Single and combined substitutions in a minibinder against UPF0102 protein DRG34_06435

Target, UPF0102 protein DRG34_06435 from Bacteria: MGQDGKQSRRGSKTHLVQGHEGEQLAVRHLKRLGYRIVCRNYRCPLGEIDIIARHRGVLVFVEVKSRRSGAFGSPKWAITPAKQRKLSQVAWHYLQKCDLTETNARFDVVTVSGRKGAPLLEVIENAFESTY
Binder, the 77-residue starting design: MNARQRIIFRIVSEAYKKLGLNVEEAAALFDYAEKYVPREGEYTEENVKEIAEEYSEDVLEELRRYRRRRRREEEEE

Folding the sequences together gives this model.
């Protein structure tokens, strides 16, 4: 995800747990919760989705978000309406391409708090529906 | 996804298949479908197909208007 591409070396900097590192933590966490990973970093002309998975028969499109402050008191996981729209369009593209238009699907968000050695991960299931 | 989102996805999917849309047109269809399918309604898994068919022609008409305007102005298809 959005990381500084010029990373000098892999240091253990707490506020730099982002991008690929946060996604890797999310994948492990999702697997522990019973998700089966189908695809990572799905891309199409409409945009990108971080993780596509299945959970109890449901196809799940997952966005991974890092929280810089690490506080649970933050009001939202910062998925804007524009981002939600973009992710929906990419999910549609995937469903069309794979001929899965009749399948059950949902959007989840995984938040990753950036404390070194003790990352905190949370899964918000159906994250887009609760914001409508 | 709730039933309304499935209706929108279905409208866009059917138009995409019928018309061979490009990416910009598919994105526009989402906007048109979002406008035409009311946010409040009796949407259920059982009526997704029926409601999508009900609104599909309105959505397709918007796309046809868009294509006619673009063609008048230097279109490239």
């Amino acid at each position: 995800m959005g990381q500084d591409g010029k990373q000098s070396r892999r240091g253990s900097k707490t506020h730099l747990v982002q991008g690929h590192e946060g996604e890797q933590l999310a994948v492990r966490h999702l697997k522990r919760l019973g998700y089966r990973i189908v695809c990572r970093n799905y891309r199409c002309p409409l945009g990108e989705i971080d993780i596509i998975a299945r959970h109890r028969g449901v196809l799940v499109f997952v966005e991974v978000k890092s929280r810089r402050s690490g506080a649970f008191g933050s009001p939202k996981w910062a998925i804007t309406p524009a981002k939600q729209r973009k992710l929906s369009q990419v999910a549609w593209h995937y469903l069309q391409k794979c001929d899965l238009t009749e399948t059950n699907a949902r959007f989840d968000v995984v938040t990753v708090s950036g404390r070194k050695g003790a990352p905190l991960l949370e899964v918000i299931e159906n994250a887009f529906e609760s914001t409508y | 996804m709730n039933a309304r989102q499935r209706i929108i996805f279905r409208i866009v999917s059917e138009a995409y298949k019928k018309l061979g849309l490009n990416v910009e047109e598919a994105a526009a269809l989402f906007d048109y479908a979002e406008k035409y399918v009311p946010r409040e309604g009796e949407y259920t898994e059982e009526n997704v197909k029926e409601i999508a068919e009900e609104y599909s022609e309105d959505v397709l008409e918007e796309l046809r208007r868009y294509r006619r305007r673009r063609r008048r102005e230097e279109e490239e298809e």

The site on the target centred on a helix carrying Arg85, Ser88, Gln89, Trp92, Leu95 and Gln96. Around it lay the strand residues Ala105 to Phe107 and three loop segments: Pro45 and Leu46, Thr101 to Asn104, and the chain end from Glu129 to Tyr132. The binder covered this surface with its first loop and helices 1 and 2. Phe9, Val12 and Tyr16 of helix 1 and Ala26 and Phe30 of helix 2 all packed on target Trp92. Every structure and every change in binding reported here was computed; none was measured. Each trial altered the running best, which was replaced only when a variant was predicted to bind better.

Trial 1 tested p.Met1Tyr/p.Val23Asn. Met1, in the first loop, packed on target Phe107 and made backbone hydrogen bonds to Ala105 and Glu129; Val23, in helix 2, packed on target Pro45 and Leu46. The pair was predicted to diminish binding greatly, and the running best was kept. The variant's pose was too uncertain for its contacts to be read. Placing a polar asparagine against apolar Pro45 and Leu46 may have contributed, but the two effects cannot be separated.

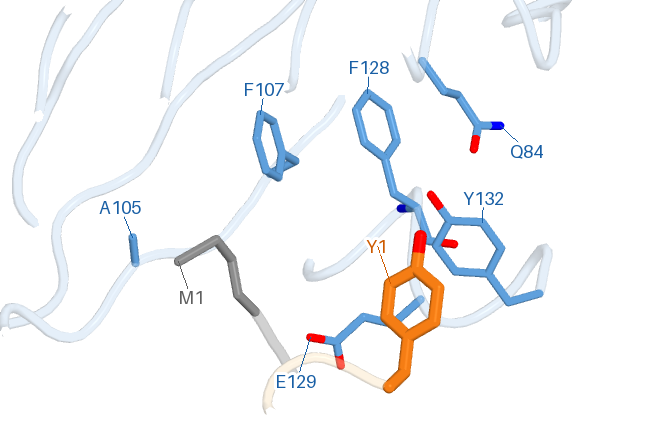
The p.Met1Tyr substitution laid onto the earlier design's pose, with the old side chain in gray, the new one in orange and target residues, including Ala105, Phe107 and Glu129, in blue. In every panel, a dashed line is a polar contact in that particular model; the description keeps to bonds found in a majority of the models.

Trial 2 tested p.Val12Tyr/p.Phe30Tyr. Val12 packed on target Trp92, and Phe30 on target Gln89 and Trp92. This variant was predicted to be damaging and was not carried forward. Tyr12 kept Trp92, and Tyr30 spread over Arg85, Ser88, Gln89 and Trp92, but the binder shifted. Met1 lost Phe107, Phe9 lost Ser88, and Ser13 lost its hydrogen bond to Trp92. The added bulk and polarity beside Trp92 probably disturbed the original fit.

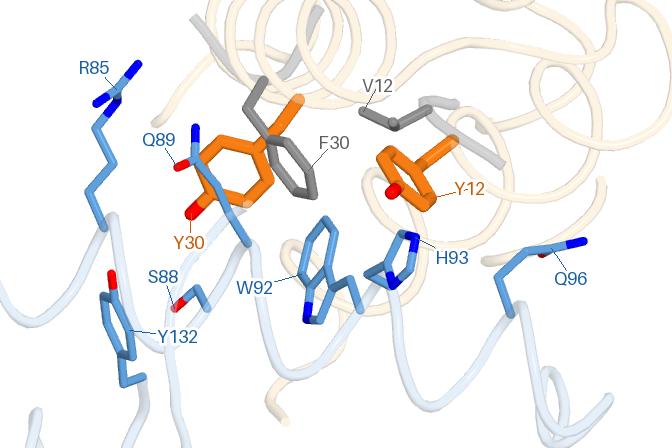
The p.Val12Tyr and p.Phe30Tyr substitutions near target Arg85, Gln89 and Trp92.

Trial 3 tested p.Arg67Ile alone. Arg67 sat in helix 3 without a steady target contact. Predicted binding was essentially unchanged, so the running best stayed. Ile67 did not reach the target either. Small differences appeared elsewhere, with Val23 touching target His93 and Ala27 touching Leu46. The likely reason for the flat result is the position's distance from the interface.

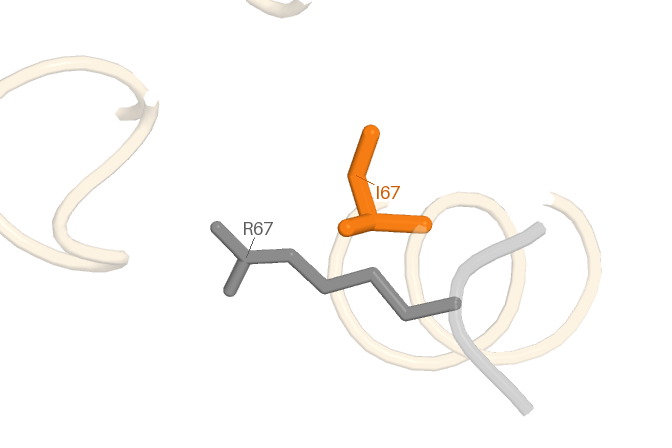
The p.Arg67Ile substitution, with no target residue close enough to be drawn.

Trial 4 tested p.Val23Ala/p.Phe30Met. As before, Val23 packed on target Pro45 and Leu46, and Phe30 on Gln89 and Trp92. Together the substitutions were predicted to boost binding, and the variant became the running best. Ala23 held both of its predecessor's contacts, while Met30 held Gln89 and Trp92 and added Tyr132. Binder Gln5 and Ile8 also came to pack on Tyr132, and the Gln5 side chain hydrogen-bonded to the backbone of Ser130. Some contacts of Met1, Phe9 and Ser13 were lost. Methionine's flexible, apolar chain may suit the space between Trp92 and Tyr132, although the trial does not separate it from Ala23.

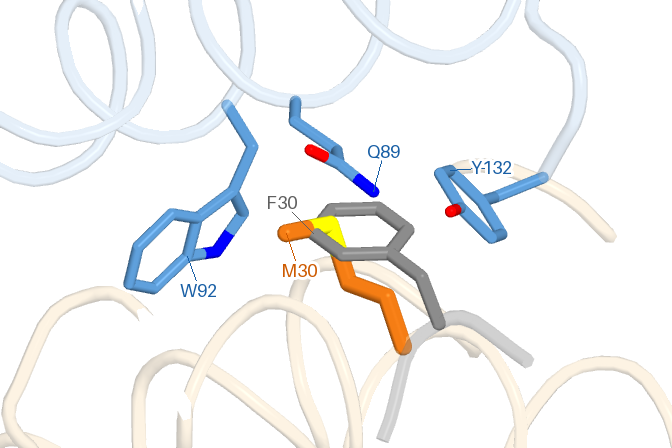
The p.Phe30Met substitution near target Gln89, Trp92 and Tyr132.

Trial 5 tested p.Glu40Asp, in a loop where Glu40 had no steady target contact. It was predicted to be tolerated, with no real gain or loss, and was not adopted. Asp40 remained clear of the target, and the only change noted was that binder Asp31 no longer packed on Tyr132. The substitution preserved the negative charge at a position away from the interface, consistent with its small effect.

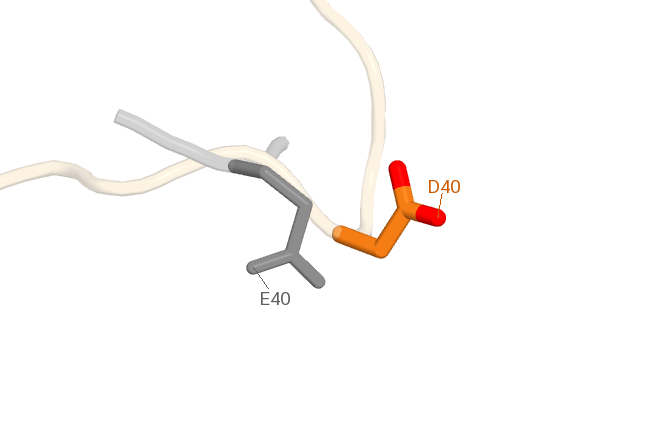
The p.Glu40Asp substitution, with no target residue close enough to be drawn.

Trial 6 tested p.Gln5Leu. Gln5, in helix 1, packed on target Tyr132 and hydrogen-bonded through its side chain to the backbone of Ser130. Even so, its replacement was predicted to be advantageous, and Leu5 entered the running best. The new side chain made only light contact with Ser88 and Phe107. Phe9 regained Ser88 and Ser13 regained a hydrogen bond to Gln96, while Ile8 and Asp31 lost Tyr132. These contacts do not clearly explain the gain; leucine may simply be less costly than glutamine to remove from water.

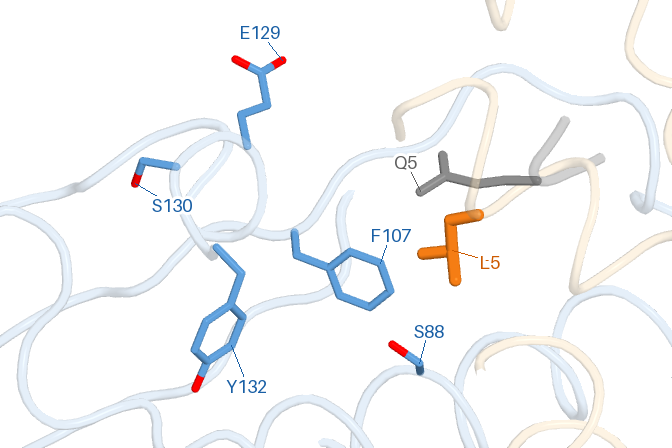
The p.Gln5Leu substitution near target Ser88, Phe107, Ser130 and Tyr132.

Trial 7 tested p.Ala23Ile/p.Asp31Glu. Ala23 packed on target Pro45 and Leu46, and Asp31 formed a salt bridge with target Arg85. Predicted binding barely moved, and the running best was retained. Ile23 touched Leu46 and His93 instead. Glu31 packed on Arg85 and hydrogen-bonded to Gln89, while binder Glu34 took up a salt bridge with Arg85. Keeping a negative charge near Arg85 probably helped make the exchange neutral.

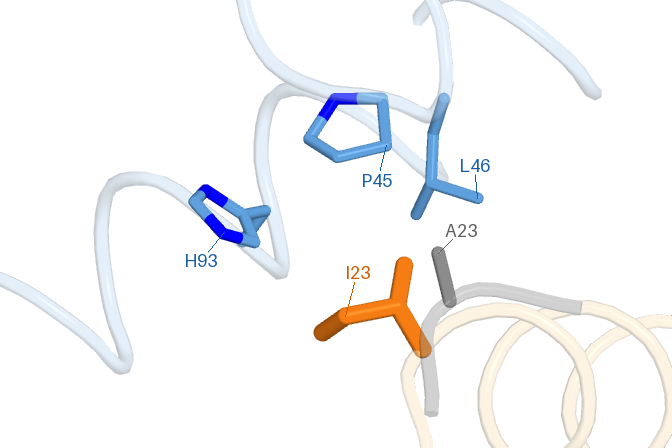
The p.Ala23Ile substitution near target Pro45, Leu46 and His93.

Trial 8 tested p.Leu5Ala/p.Phe9Leu. Leu5 lightly touched target Ser88 and Phe107, whereas Phe9 packed on Ser88, Trp92 and Leu95. The combination was predicted to be severely damaging and was set aside. Ala5 made slight contact with Tyr132, and Leu9 kept only Trp92. Met1 no longer packed on Ala105, and Arg10 lost its salt bridge with Glu102. Both replacements are smaller, and the loss of apolar surface, including the aromatic ring at position 9, is a plausible cause.

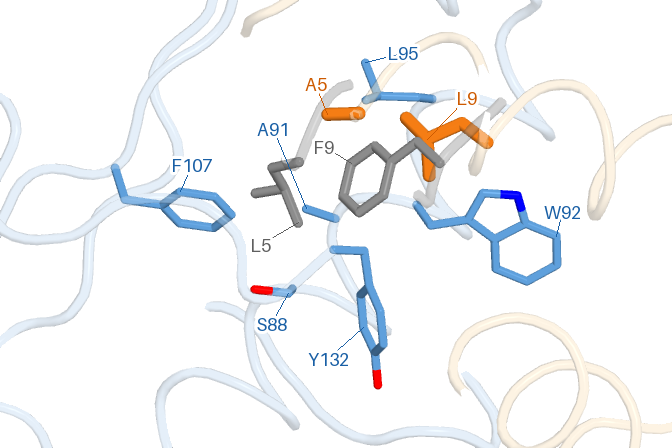
The p.Leu5Ala and p.Phe9Leu substitutions near target Ser88, Trp92, Leu95 and Tyr132.

Trial 9 tested p.Leu5Asp/p.Arg39Trp. Leu5 had its light contacts with Ser88 and Phe107, and the side chain of Arg39, in a loop, hydrogen-bonded to the backbone of target Tyr132. A large loss of binding was predicted, leaving the running best in place. Neither Asp5 nor Trp39 made a steady target contact. The likely cost was a charge replacing an apolar side chain at position 5, a lost hydrogen bond at position 39, or both.

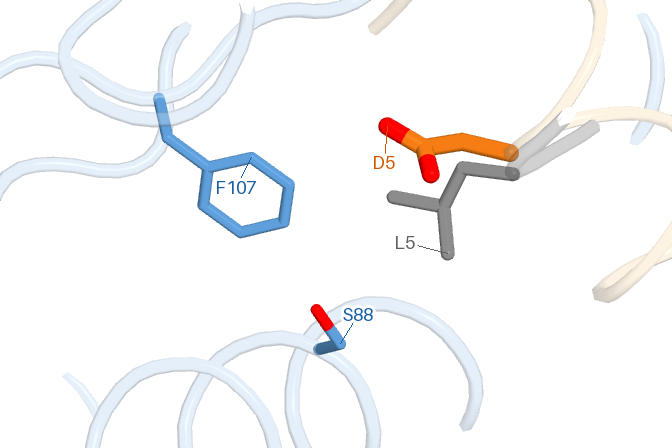
The p.Leu5Asp substitution near target Ser88 and Phe107.

Trial 10 tested p.Arg6Thr/p.Asp31Asn. Arg6, in helix 1, lightly touched target Thr103 and Asn104; Asp31 held its salt bridge with Arg85. The pair was predicted to diminish binding and was not adopted. Thr6 lost contact with the target, and Asn31 only grazed Arg85 and Gln89. Asparagine is neutral and cannot form the salt bridge, which may account for part of the loss.

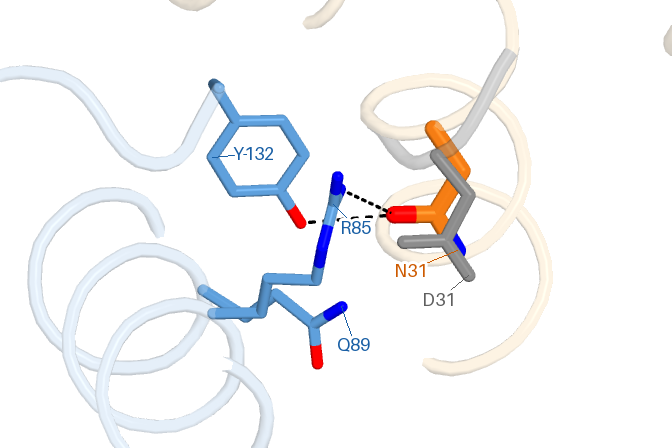
The p.Asp31Asn substitution near target Arg85, Gln89 and Tyr132.

Trial 11 tested p.Val12Leu/p.Arg39Tyr. Val12 packed on Trp92, and the Arg39 side chain hydrogen-bonded to the backbone of Tyr132. The variant was predicted to be damaging, so both original residues stayed. Leu12 still packed on Trp92, and Tyr39 packed on Tyr132. Phe9, Leu21 and Glu34 gained contacts, while Met30 lost Trp92. This mixture of gains and losses does not explain the result.

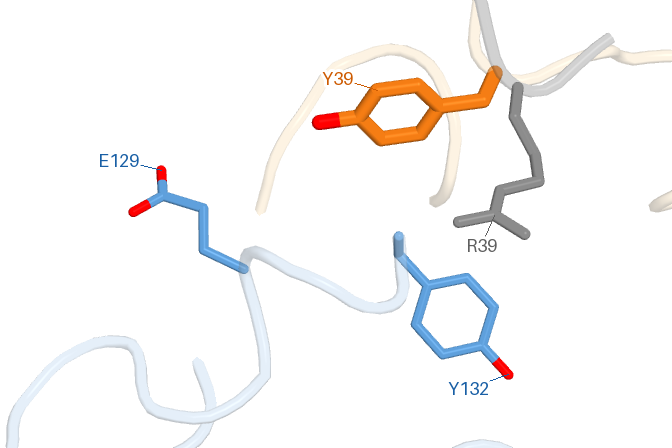
The p.Arg39Tyr substitution near target Glu129 and Tyr132.

Trial 12 tested p.Phe9Leu/p.Asp31Lys/p.Arg39Gly. The original residues packed on Ser88, Trp92 and Leu95, bridged to Arg85, and hydrogen-bonded to the backbone of Tyr132, respectively. Binding was predicted to fall sharply, and none of the three was kept. The model gave no dependable placement, so no new contacts can be described. Lysine would put a positive charge near Arg85, a likely source of repulsion, but its share of the loss is unknown.

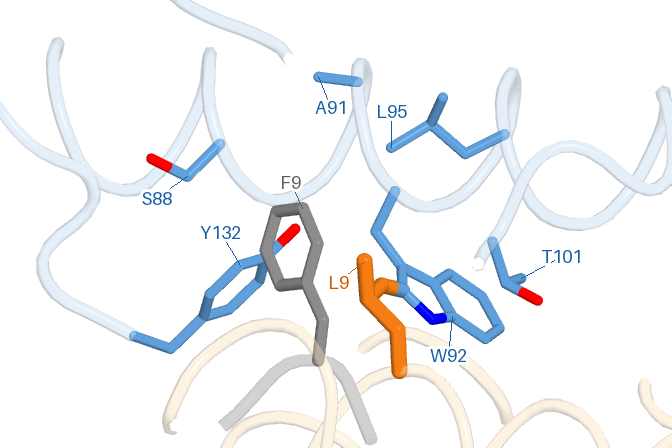
The p.Phe9Leu substitution near target Ser88, Trp92, Leu95 and Thr101.

Trial 13 tested p.Met1Glu/p.Arg6Phe/p.Arg10Met. Met1 packed on target Ala105 and paired with it through backbone hydrogen bonding, Arg6 lightly touched Thr103 and Asn104, and Arg10 formed a salt bridge with Glu102. The triple variant was predicted to be strongly damaging and was dropped. Its placement was again too uncertain to interpret. Uncharged methionine cannot replace arginine's salt bridge with Glu102, one possible contributor among the three.

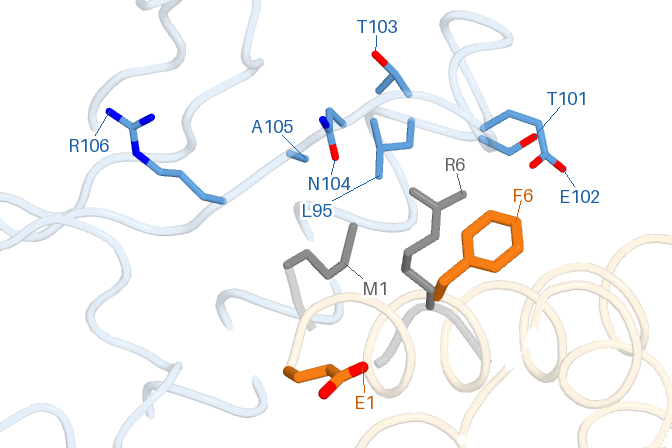
The p.Met1Glu and p.Arg6Phe substitutions laid onto the earlier design's pose, near target Glu102, Thr103, Asn104 and Ala105.

Trial 14 tested p.Arg6Tyr/p.Phe9Val. Arg6 had only light contacts with Thr103 and Asn104, while Phe9 packed on Ser88, Trp92 and Leu95. Predicted binding dropped by a large margin, and the running best was unchanged. Tyr6 packed on Glu102, and Val9 touched Trp92 and Thr101 but lost Ser88 and Leu95. Asn2, Leu5 and Ile8 gained contacts that evidently did not compensate. The smaller, non-aromatic side chain at position 9 is a likely part of the reason.

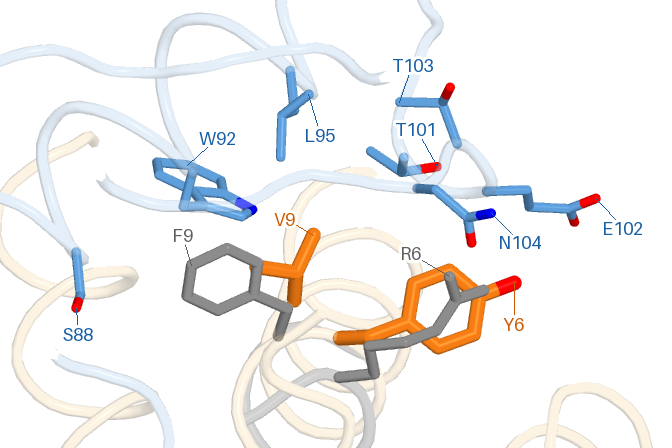
The p.Arg6Tyr and p.Phe9Val substitutions near target Ser88, Trp92, Leu95 and Glu102.

Trial 15 tested p.Leu19Tyr/p.Ala26Ile/p.Ser56Ala. Leu19, in a loop, and Ser56, in helix 3, had no steady target contact; Ala26, in helix 2, packed on Trp92. The set was predicted to boost binding, and all three substitutions were carried forward. Ile26 kept Trp92 and added Leu46, while Tyr19 and Ala56 stayed off the target. More apolar surface at position 26 is a reasonable explanation, though the contributions of the other two were not isolated.

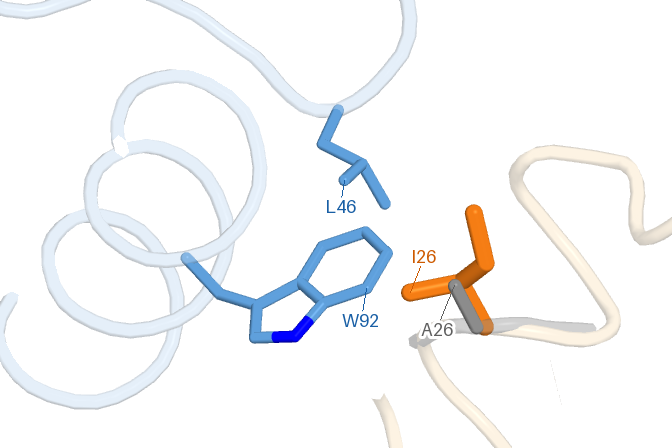
The p.Ala26Ile substitution near target Leu46 and Trp92.

Trial 16 tested p.Ala27Val/p.Glu73Arg. Ala27, in helix 2, lightly touched target Leu46 and Gln89, and Glu73, in helix 3, had no steady target contact. The pair was predicted to be tolerated without improving binding, so it was not retained. Val27 packed on Gln89, but Ala23 lost Leu46 and Asp31 lost its salt bridge with Arg85. These opposing changes may have offset one another.

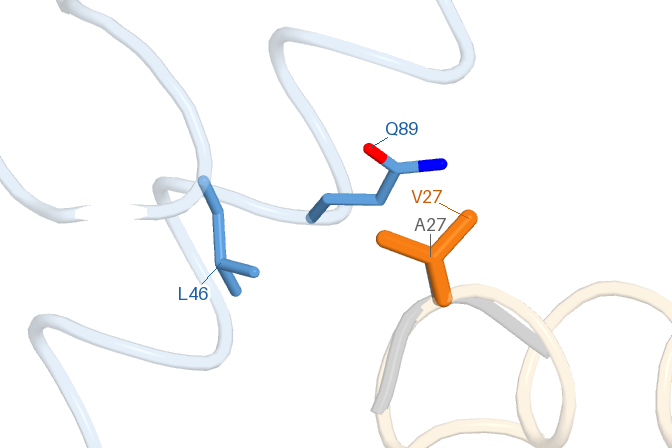
The p.Ala27Val substitution near target Leu46 and Gln89.

Trial 17 tested p.Asn2Ser/p.Ala27Val. The Asn2 side chain hydrogen-bonded to the backbone of target Glu129, and Ala27 again had light contacts with Leu46 and Gln89. Predicted binding stayed about level, and neither substitution was adopted. Ser2 made a hydrogen bond to Glu129 through its own backbone, and Val27 packed on Gln89 while Ala23 lost Leu46. The continued link to Glu129 may explain why serine was tolerated.

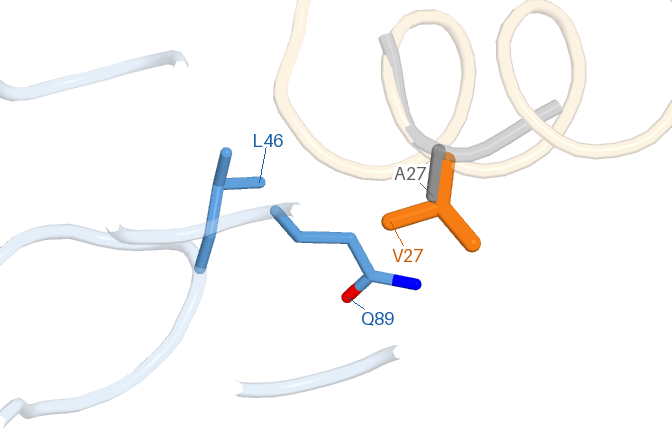
The p.Ala27Val substitution, in the variant also carrying p.Asn2Ser, near target Leu46 and Gln89.

The overall best was the design from trial 15, predicted to bind far better than the starting design. It combined p.Gln5Leu, p.Leu19Tyr, p.Val23Ala, p.Ala26Ile, p.Phe30Met and p.Ser56Ala.
Overall best design: MNARLRIIFRIVSEAYKKYGLNAEEIAALMDYAEKYVPREGEYTEENVKEIAEEYAEDVLEELRRYRRRRRREEEEE

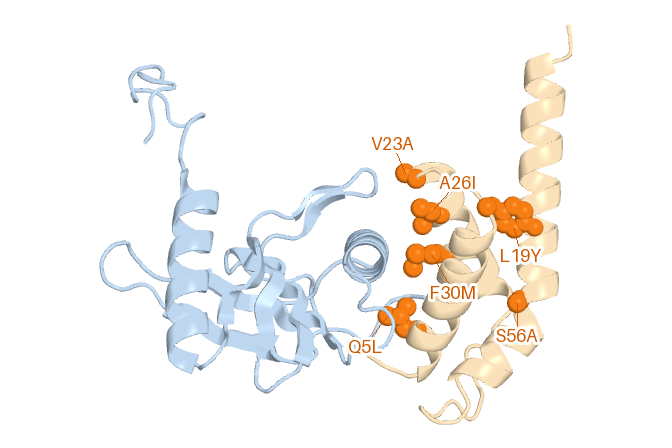
The whole final complex, with the target in pale blue, the binder in pale orange and the side chains that differ from the start as orange spheres.

The predictions favor a binder that surrounds target Trp92 with apolar side chains. Phe9 appears central: leucine and valine there featured only in strongly damaging combinations. Val12 is best left alone, since tyrosine and leucine both accompanied losses. Isoleucine at position 26 and methionine at 30 suit the helix 2 side, though each arrived with other changes. Position 23, facing Pro45 and Leu46, favors a small or apolar residue; alanine and isoleucine were acceptable in their combinations, whereas asparagine appeared in a poor one. At position 5, leucine has the clearest support because it was tested alone, while alanine and aspartate occurred in damaging pairs.

Charge matters at the edges. A negative residue at position 31 suits target Arg85, with glutamate apparently tolerated and asparagine or lysine best avoided. Arg10 suits Glu102. Met1, Arg6 and Arg39 are also safer kept, although their replacements were never tested singly. Position 2 should preserve a hydrogen bond to Glu129, and valine at position 27 offered no predicted benefit. Positions 40 and 67, away from the target, gave little leverage. Above all, the predictions caution against shrinking Phe9, placing charge at position 5, or reversing the charge opposite Arg85.